Side-chain changes in a minibinder against an Aeromonas phage tail protein

The starting design is a 79-residue, three-helix minibinder that lays its first and third helices against a largely helical phage tail protein from Aeromonas. Its structures and binding effects all come from computation, so experiments might show otherwise.

Target sequence: MTEPHIDSRTIKLRTPRGLESDVTVRALTALQLFDYQTYLADVEWPAQPPEGDDKAAHKYTLQVQRVVYELNATMAAFGLQYLHPAESIEEVKARVIRSYPLPDHIMRLALAVKELSGLAQPLAAEEEKTAQEGDAKEPADPKKA

Starting design: SRRRRRLRRAIDILRGLVDFLYFFNDDDPLLPQARSVFRRVSYFYRSGHDGRGDDREYRRLLRAFISFIDDIRRSQERR

Predicted structure:
């Protein structure tokens, strides 16, 4: 196949120790979009924890975080599947998880695939900036209420 | 602190979910709820509140977050 009519983007990933790699993801094809929707239908979400049970609420939050991680890993896998045409999507996903142990790397790959597919939402980026400002600044003592 | 880590985790979850809700249905009725919960949790986290006076608001936000995730679960189970 010579030149697919599929947008791509190269993402530069850097480990904390400064190792760099370039990863090129592609937008989803229509068939991959249907396959992703099929995957979503099979996702198991954890049941709501009992109200007032702090330990159960904590465990619930971790379970949901794992679900979101796997949503991103699957999206990244579809965006990288073109490099592994003989592998199933589950095999590609396992490869992605092994290759990118930093969760932020998988999240960045998934976001690029969504943006290339024309579906990422700009308002989420603005709201994300607001959340990160809390990390970057030490809280000042609040002024008197 | 444990509360700040939990809030940060909730923010990361909400960020990912807003993108996925929009990706599959930009008219999804859960999108306004997702954005509302994201803004409220982010504002509370950004403000650095962790005192006793903040406990009621923290628990209210945690309940709102859990309720939103459960609404996603129920919406998925209808399919």
């Amino acid at each position: 196949m010579t030149e697919p009519h599929i947008d791509s983007r190269t993402i530069k990933l850097r480990t904390p120790r400064g190792l760099e790699s370039d990863v090129t993801v592609r937008a989803l094809t229509a068939l991959q979009l249907f396959d992703y929707q099929t995957y979503l239908a099979d996702v198991e979400w954890p049941a709501q924890p009992p109200e007032g049970d702090d330990k159960a609420a904590h465990k619930y939050t971790l379970q949901v975080q794992r679900v979101v991680y796997e949503l991103n890993a699957t999206m990244a896998a579809f965006g990288l599947q073109y490099l592994h045409p003989a592998e199933s999507i589950e095999e590609v996903k396992a490869r992605v998880i092994r290759s990118y142990p930093l969760p932020d790397h998988i999240m960045r790959l998934a976001l690029a695939v969504k943006e290339l597919s024309g579906l990422a939402q700009p308002l989420a980026a603005e709201e994300e900036k607001t959340a990160q400002e809390g990390d970057a600044k030490e809280p000042a003592d609040p002024k008197k209420a | 602190s444990r509360r700040r880590r939990r809030l940060r985790r909730a923010i990361d979850i909400l960020r990912g979910l807003v993108d996925f809700l929009y990706f599959f249905n930009d008219d999804d009725p859960l999108l306004p709820q997702a954005r509302s919960v994201f803004r409220r949790v982010s504002y509370f986290y950004r403000s650095g509140h962790d005192g006793r006076g903040d406990d009621r608001e923290y628990r209210r936000l945690l309940r709102a977050f859990i309720s939103f995730i459960d609404d996603i679960r129920r919406s998925q189970e209808r399919r």

On the binder's first helix, Ile13, Leu17 and Phe20 meet a mostly nonpolar target surface that includes Val64, Val68 and Tyr36. The following loop sets Phe23 and Phe24 near the target's Leu33 and Leu40. The third helix covers the target's Trp45 and Tyr60, while the second reaches its Glu127.

The first variant puts phenylalanine in place of the binder's Tyr22, and predicted affinity increases. Tyrosine rests against the target's Leu119 and Gln121, whereas phenylalanine, lacking the hydroxyl, has no lasting target contact. A salt bridge appears between binder Arg59 and target Asp54, but the contacts do not clearly explain the gain. The change is kept.

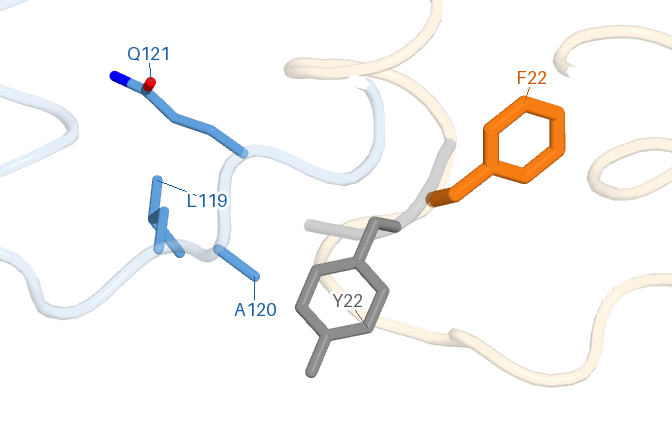
Phenylalanine in place of Tyr22 near target Leu119 and Gln121, with the old side chain gray, the new one orange and target residues blue. Throughout, dashed lines are the polar contacts of just the one model drawn; a bond that most other predictions lack is treated as absent in the text.

Lysine in place of both Arg8 and Arg35, glutamine in place of Phe23 and glycine in place of Asp70 are together predicted to stabilize the complex. Of Phe23's contacts with the target's Leu33, Tyr36, Gln37, Leu40 and Leu119, glutamine retains only the last. Position 8 stays off the target, position 35 stays against target Glu126, and Gly70 largely releases target Gln48. Binder Asp19 trades its salt bridge to target Lys114 for a hydrogen bond to the backbone of target Leu123. No single change can be credited, and all are carried forward.

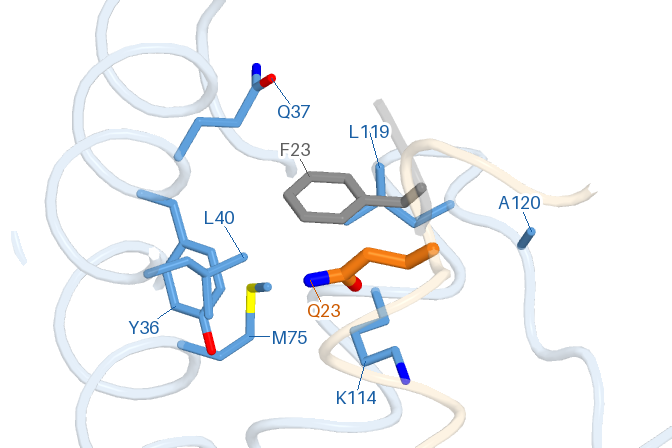
Glutamine in place of Phe23, with target Tyr36, Gln37, Leu40 and Leu119.

With histidine in place of Leu14 and asparagine in place of Arg74, predicted affinity decreases sharply. The variant has no reliable bound arrangement, although Leu14 previously only grazes the target's Leu123 and Arg74 has no regular partner. A polar ring replacing leucine may disturb the binder's own packing. Both changes are dropped.

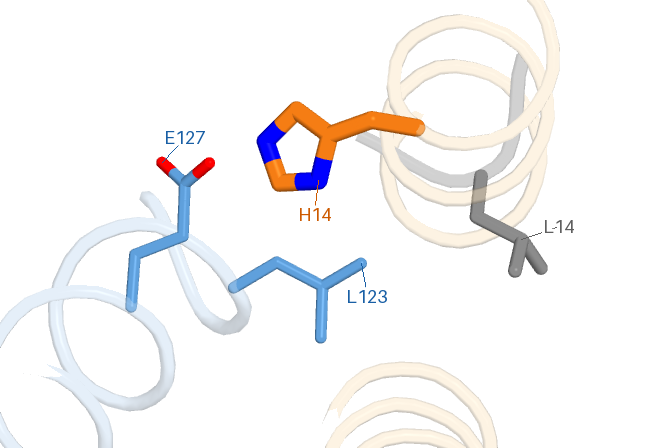
Histidine in place of Leu14, overlaid on the earlier design's pose, near target Leu123 and Glu127.

Valine in place of Arg3, with alanine in place of Arg15, is predicted to be very harmful. Position 3 stays clear of the target, but Arg15 forms a salt bridge with target Glu127 that alanine cannot supply, and binder Asp19 shifts back toward target Lys114. The lost charge pair is a plausible, though not isolated, cause. Both arginines stay.

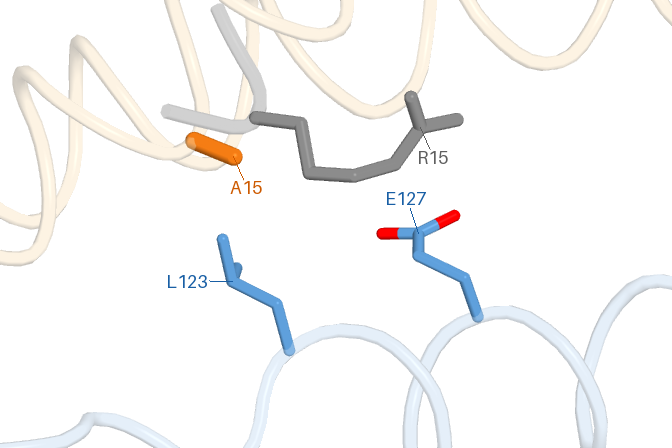
Alanine in place of Arg15, beside target Leu123 and Glu127.

Tryptophan in place of Asp71 is predicted to destabilize the complex greatly and is discarded. Neither side chain holds a target contact, so any effect is probably indirect. Binder Leu21 loses target Trp45 and binder Lys35 loses target Glu126, suggesting that the bulky ring alters how the helices sit.

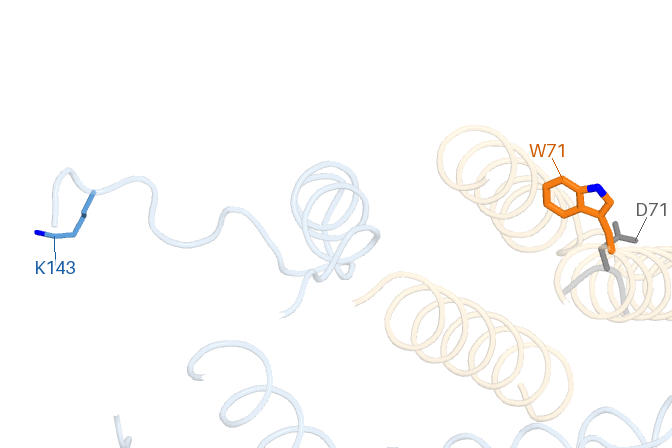
Tryptophan in place of Asp71, with target Lys143.

The next variant has isoleucine in place of Gln23, valine in place of Lys35, lysine in place of Glu57 and phenylalanine in place of Ile69. Predicted affinity decreases steeply. Lys57 turns a repulsion with target Glu138 into a salt bridge, Phe69 adds target Trp45 to its neighbours, and Val35 still meets target Glu126. However, Ile23 leaves target Leu119 and only brushes target Tyr36, and binder Phe24 also loses Leu119. The cause cannot be singled out, and none of the changes is kept.

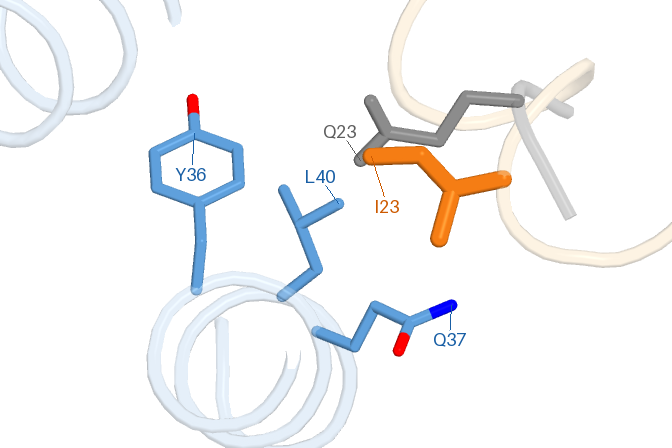
Isoleucine in place of Gln23, with the old binder overlaid on the new pose, near target Tyr36, Gln37 and Leu40.

Leucine in place of Ile13 and glutamate in place of Lys35 are predicted to be severely harmful, leaving no dependable pose. In the best design so far, which stands, Ile13 lies against target Thr61 and Gln65, and Lys35 against target Glu126. Leucine's different branching may fit poorly, or the new glutamate may repel Glu126.

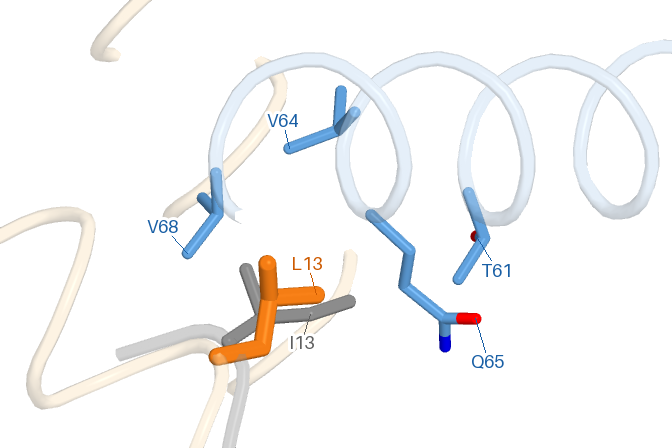
Leucine in place of Ile13, among target Thr61, Val64, Gln65 and Val68.

Tyrosine in place of Phe20 is predicted to destabilize the complex. The ring keeps its pocket among the target's Tyr36, Leu71, Asn72, Met75 and Lys114, and gains hydrogen bonds to Asn72 and the Leu71 backbone. Binder Asp19 loses its packing against target Leu123, but the contacts offer no clear explanation. Added hydrogen bonds need not bring a net gain, and Phe20 stays.

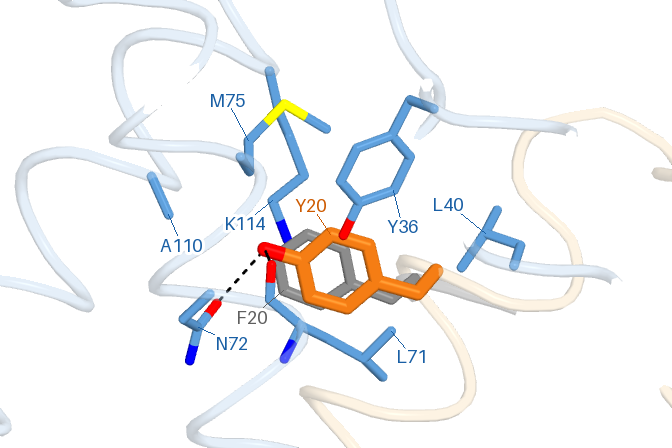
Tyrosine in place of Phe20, surrounded by target Tyr36, Leu71, Asn72, Met75 and Lys114.

Predicted affinity decreases substantially with phenylalanine in place of both Leu31 and Ile66. Position 31 still touches target Pro122. Position 66 keeps target Ala57 and Tyr60 but exchanges Pro49 for Thr61 and a backbone hydrogen bond to Gln48. Farther away, binder Phe24 loses target Leu40, so the larger rings may displace the binder. Neither is adopted.

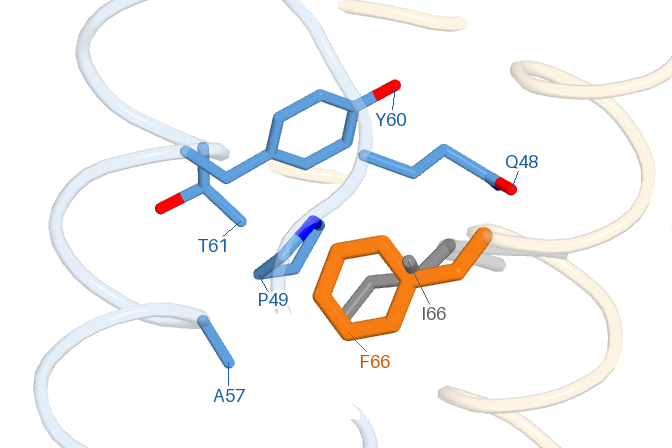
Phenylalanine in place of Ile66, with target Gln48, Pro49, Ala57, Tyr60 and Thr61.

Leucine in place of Gln23, with lysine in place of Arg40, is predicted to be harmless but no help. Leucine adds nonpolar contact with target Tyr36 and Lys114 while keeping Leu119, whereas Lys40 gives up arginine's salt bridge to target Asp141. These effects may cancel, or both may matter little. The best design so far is unchanged.

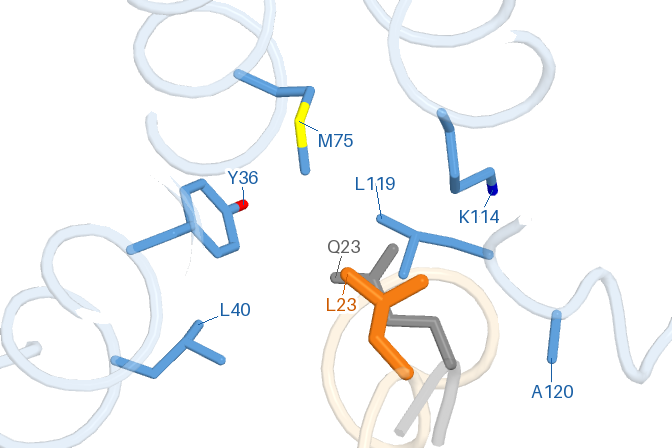
Leucine in place of Gln23, near target Tyr36, Lys114 and Leu119.

Tyrosine in place of Arg2 leaves predicted affinity about level and is not retained. Arginine makes no sustained target contact, and tyrosine only skims the target's Asp54 and His58. Although binder Arg6 gains a salt bridge with Asp54, position 2 appears too peripheral to contribute much.

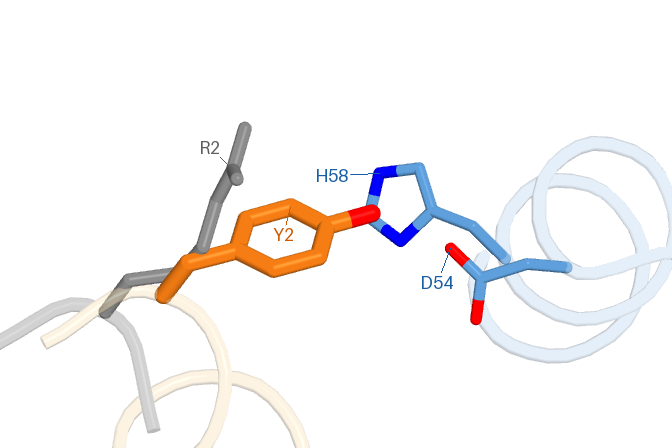
Tyrosine in place of Arg2, next to target Asp54 and His58.

Histidine in place of Leu21 and glutamate in place of Arg39 are predicted to destabilize the complex strongly. Histidine loses leucine's nonpolar contact with target Trp45, and Glu39 replaces a salt bridge to target Glu126 with a meeting of negative charges. Either could account for the decline, and both are set aside.

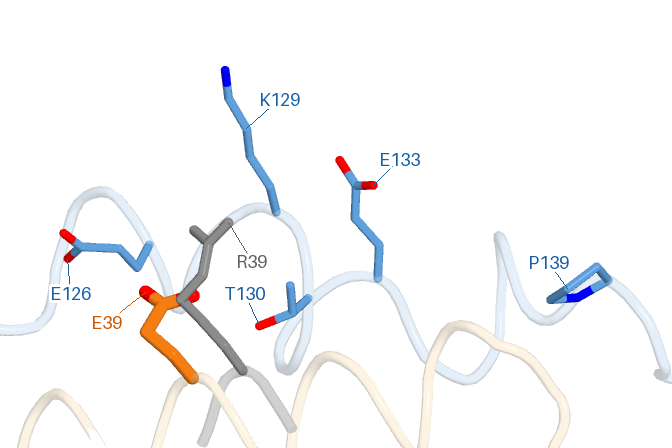
Glutamate in place of Arg39, near target Glu126 and Lys129.

A variant with glutamate in place of Phe65 and phenylalanine in place of Ile69 shows a large decrease in predicted affinity. Phe65 lightly touches target Thr61, which glutamate does not, while Phe69 again adds target Trp45 to Tyr60 and Val64. A charge may suit this nonpolar neighbourhood poorly, or the ring at 69 may crowd it, though that ring is never tested alone. The variant is discarded.

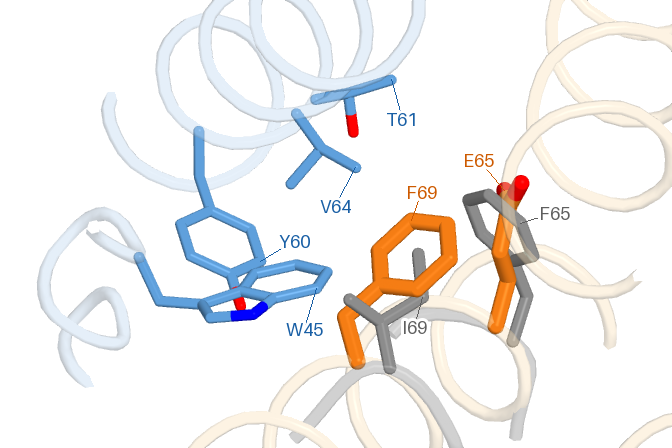
Glutamate in place of Phe65 and phenylalanine in place of Ile69, with target Trp45, Tyr60, Thr61 and Val64.

Glycine in place of Phe24, with threonine in place of Ile72, is predicted to be highly harmful. Phe24 spans the target's Leu33, Tyr36, Gln37, Leu40 and Leu119, whereas glycine merely grazes Ala120. The smaller, polar threonine loses target Trp45. Removing nonpolar cover at both sites probably explains the result, and the original residues remain.

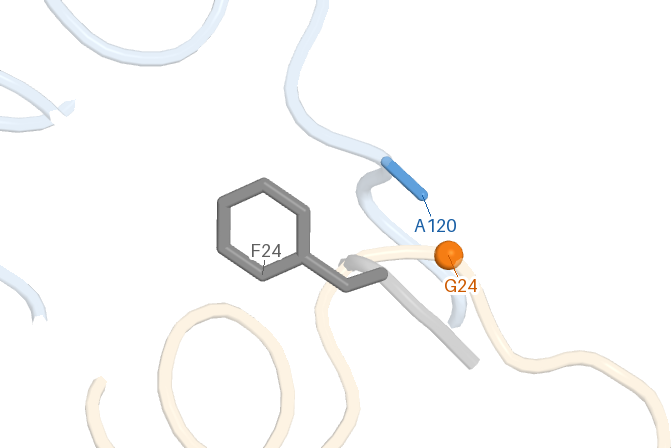
Glycine in place of Phe24, with the old binder overlaid on the new pose, near target Ala120.

Predicted affinity is essentially unchanged with isoleucine in place of Arg9 and arginine in place of Lys35. Isoleucine keeps target Thr61 but loses Leu62 and the hydrogen bond to Gln65. Arg35 stays against target Glu126 and adds a hydrogen bond to the backbone of target Pro122, which may compensate. Neither change is carried forward.

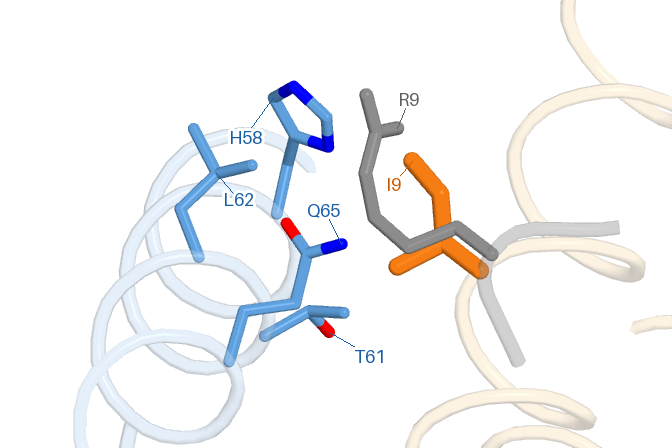
Isoleucine in place of Arg9, beside target Thr61, Leu62 and Gln65.

Isoleucine in place of Ala10 and tyrosine in place of Phe24 are predicted to be helpful. Position 10 has no persistent target contact before or after, and Tyr24 keeps only Gln37 and Leu119 among phenylalanine's target partners. Elsewhere, binder Leu62 reaches target Ala57 and binder Gln76 forms a hydrogen bond with target Trp45, hinting at an indirect effect. This becomes the best design so far.

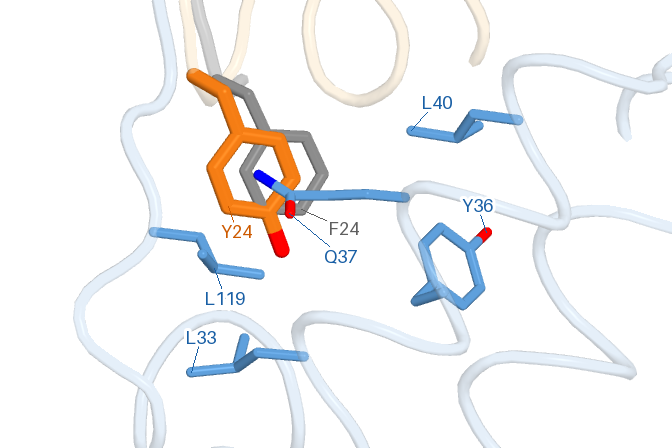
Tyrosine in place of Phe24, with target Leu33, Tyr36, Gln37, Leu40 and Leu119.

With tyrosine in place of Phe20 and phenylalanine in place of Tyr24, predicted affinity increases, and both changes are kept. Tyr20 fills the same pocket and forms a hydrogen bond with target Asn72, while Phe24 regains target Leu33 and Leu40. Their separate contributions are unknown. However, this variant differs from the earlier, unfavorable Tyr20 variant only in having Ile10, so isoleucine appears helpful in this setting, perhaps by adjusting the binder's internal packing.

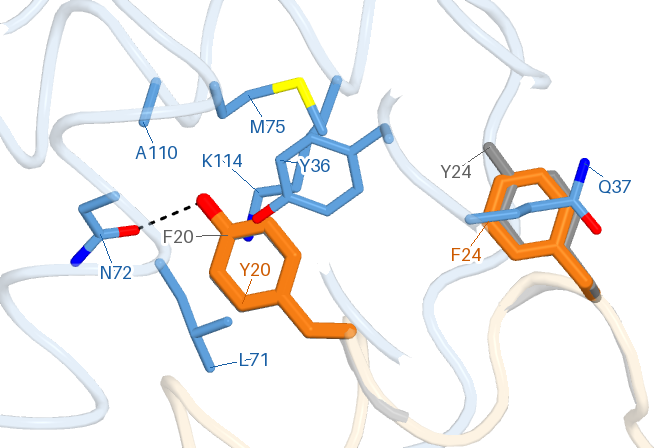
Tyrosine in place of Phe20 and phenylalanine in place of Tyr24, with target Tyr36, Gln37, Leu71, Asn72 and Met75.

This variant is the best overall, with a confidently modelled interface and far higher predicted affinity than the start. It carries Lys8, Ile10, Tyr20, Phe22, Gln23, Lys35 and Gly70.

Final design: SRRRRRLKRIIDILRGLVDYLFQFNDDDPLLPQAKSVFRRVSYFYRSGHDGRGDDREYRRLLRAFISFIGDIRRSQERR

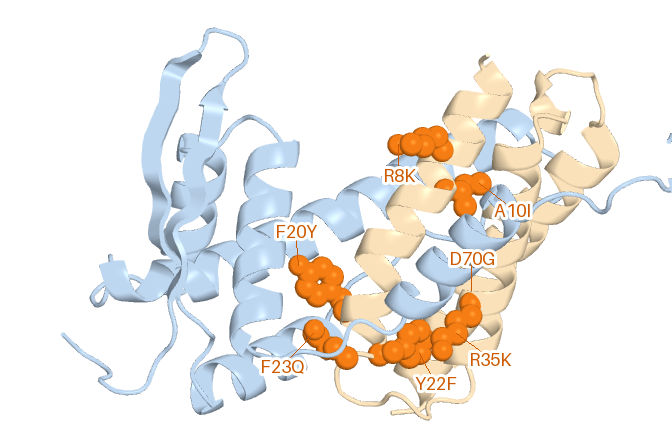
The final complex, with the target pale blue, the binder pale orange and side chains that differ from the start as orange spheres.

Against this target, the predictions favor a nonpolar interface with matched charges alongside it. An aromatic ring at binder position 20 fills the pocket by target Tyr36 and Met75, with tyrosine favored only in the design that also has Ile10. Another ring at 24 covers target Gln37 and Leu119, while neighbouring position 23 does not need one. Aliphatic side chains at binder positions 13, 17, 21, 66, 69 and 72, together with Phe65, cover the target from Trp45 through Tyr60 to Val68. Basic residues at binder positions 15, 35 and 39 suit target Glu126 and Glu127.

The predictions disfavor tryptophan at binder position 71 and, on the less direct evidence of combined changes, acidic residues at 35, 39 or 65, loss of Arg15, glycine at 24, polar residues at 14, 21 or 72, leucine at 13, and larger rings at 31, 66 or 69. They also favor attention to binder residues without lasting target contacts, such as Ile10 and Phe22, since an extra contact is by itself a poor guide to predicted affinity.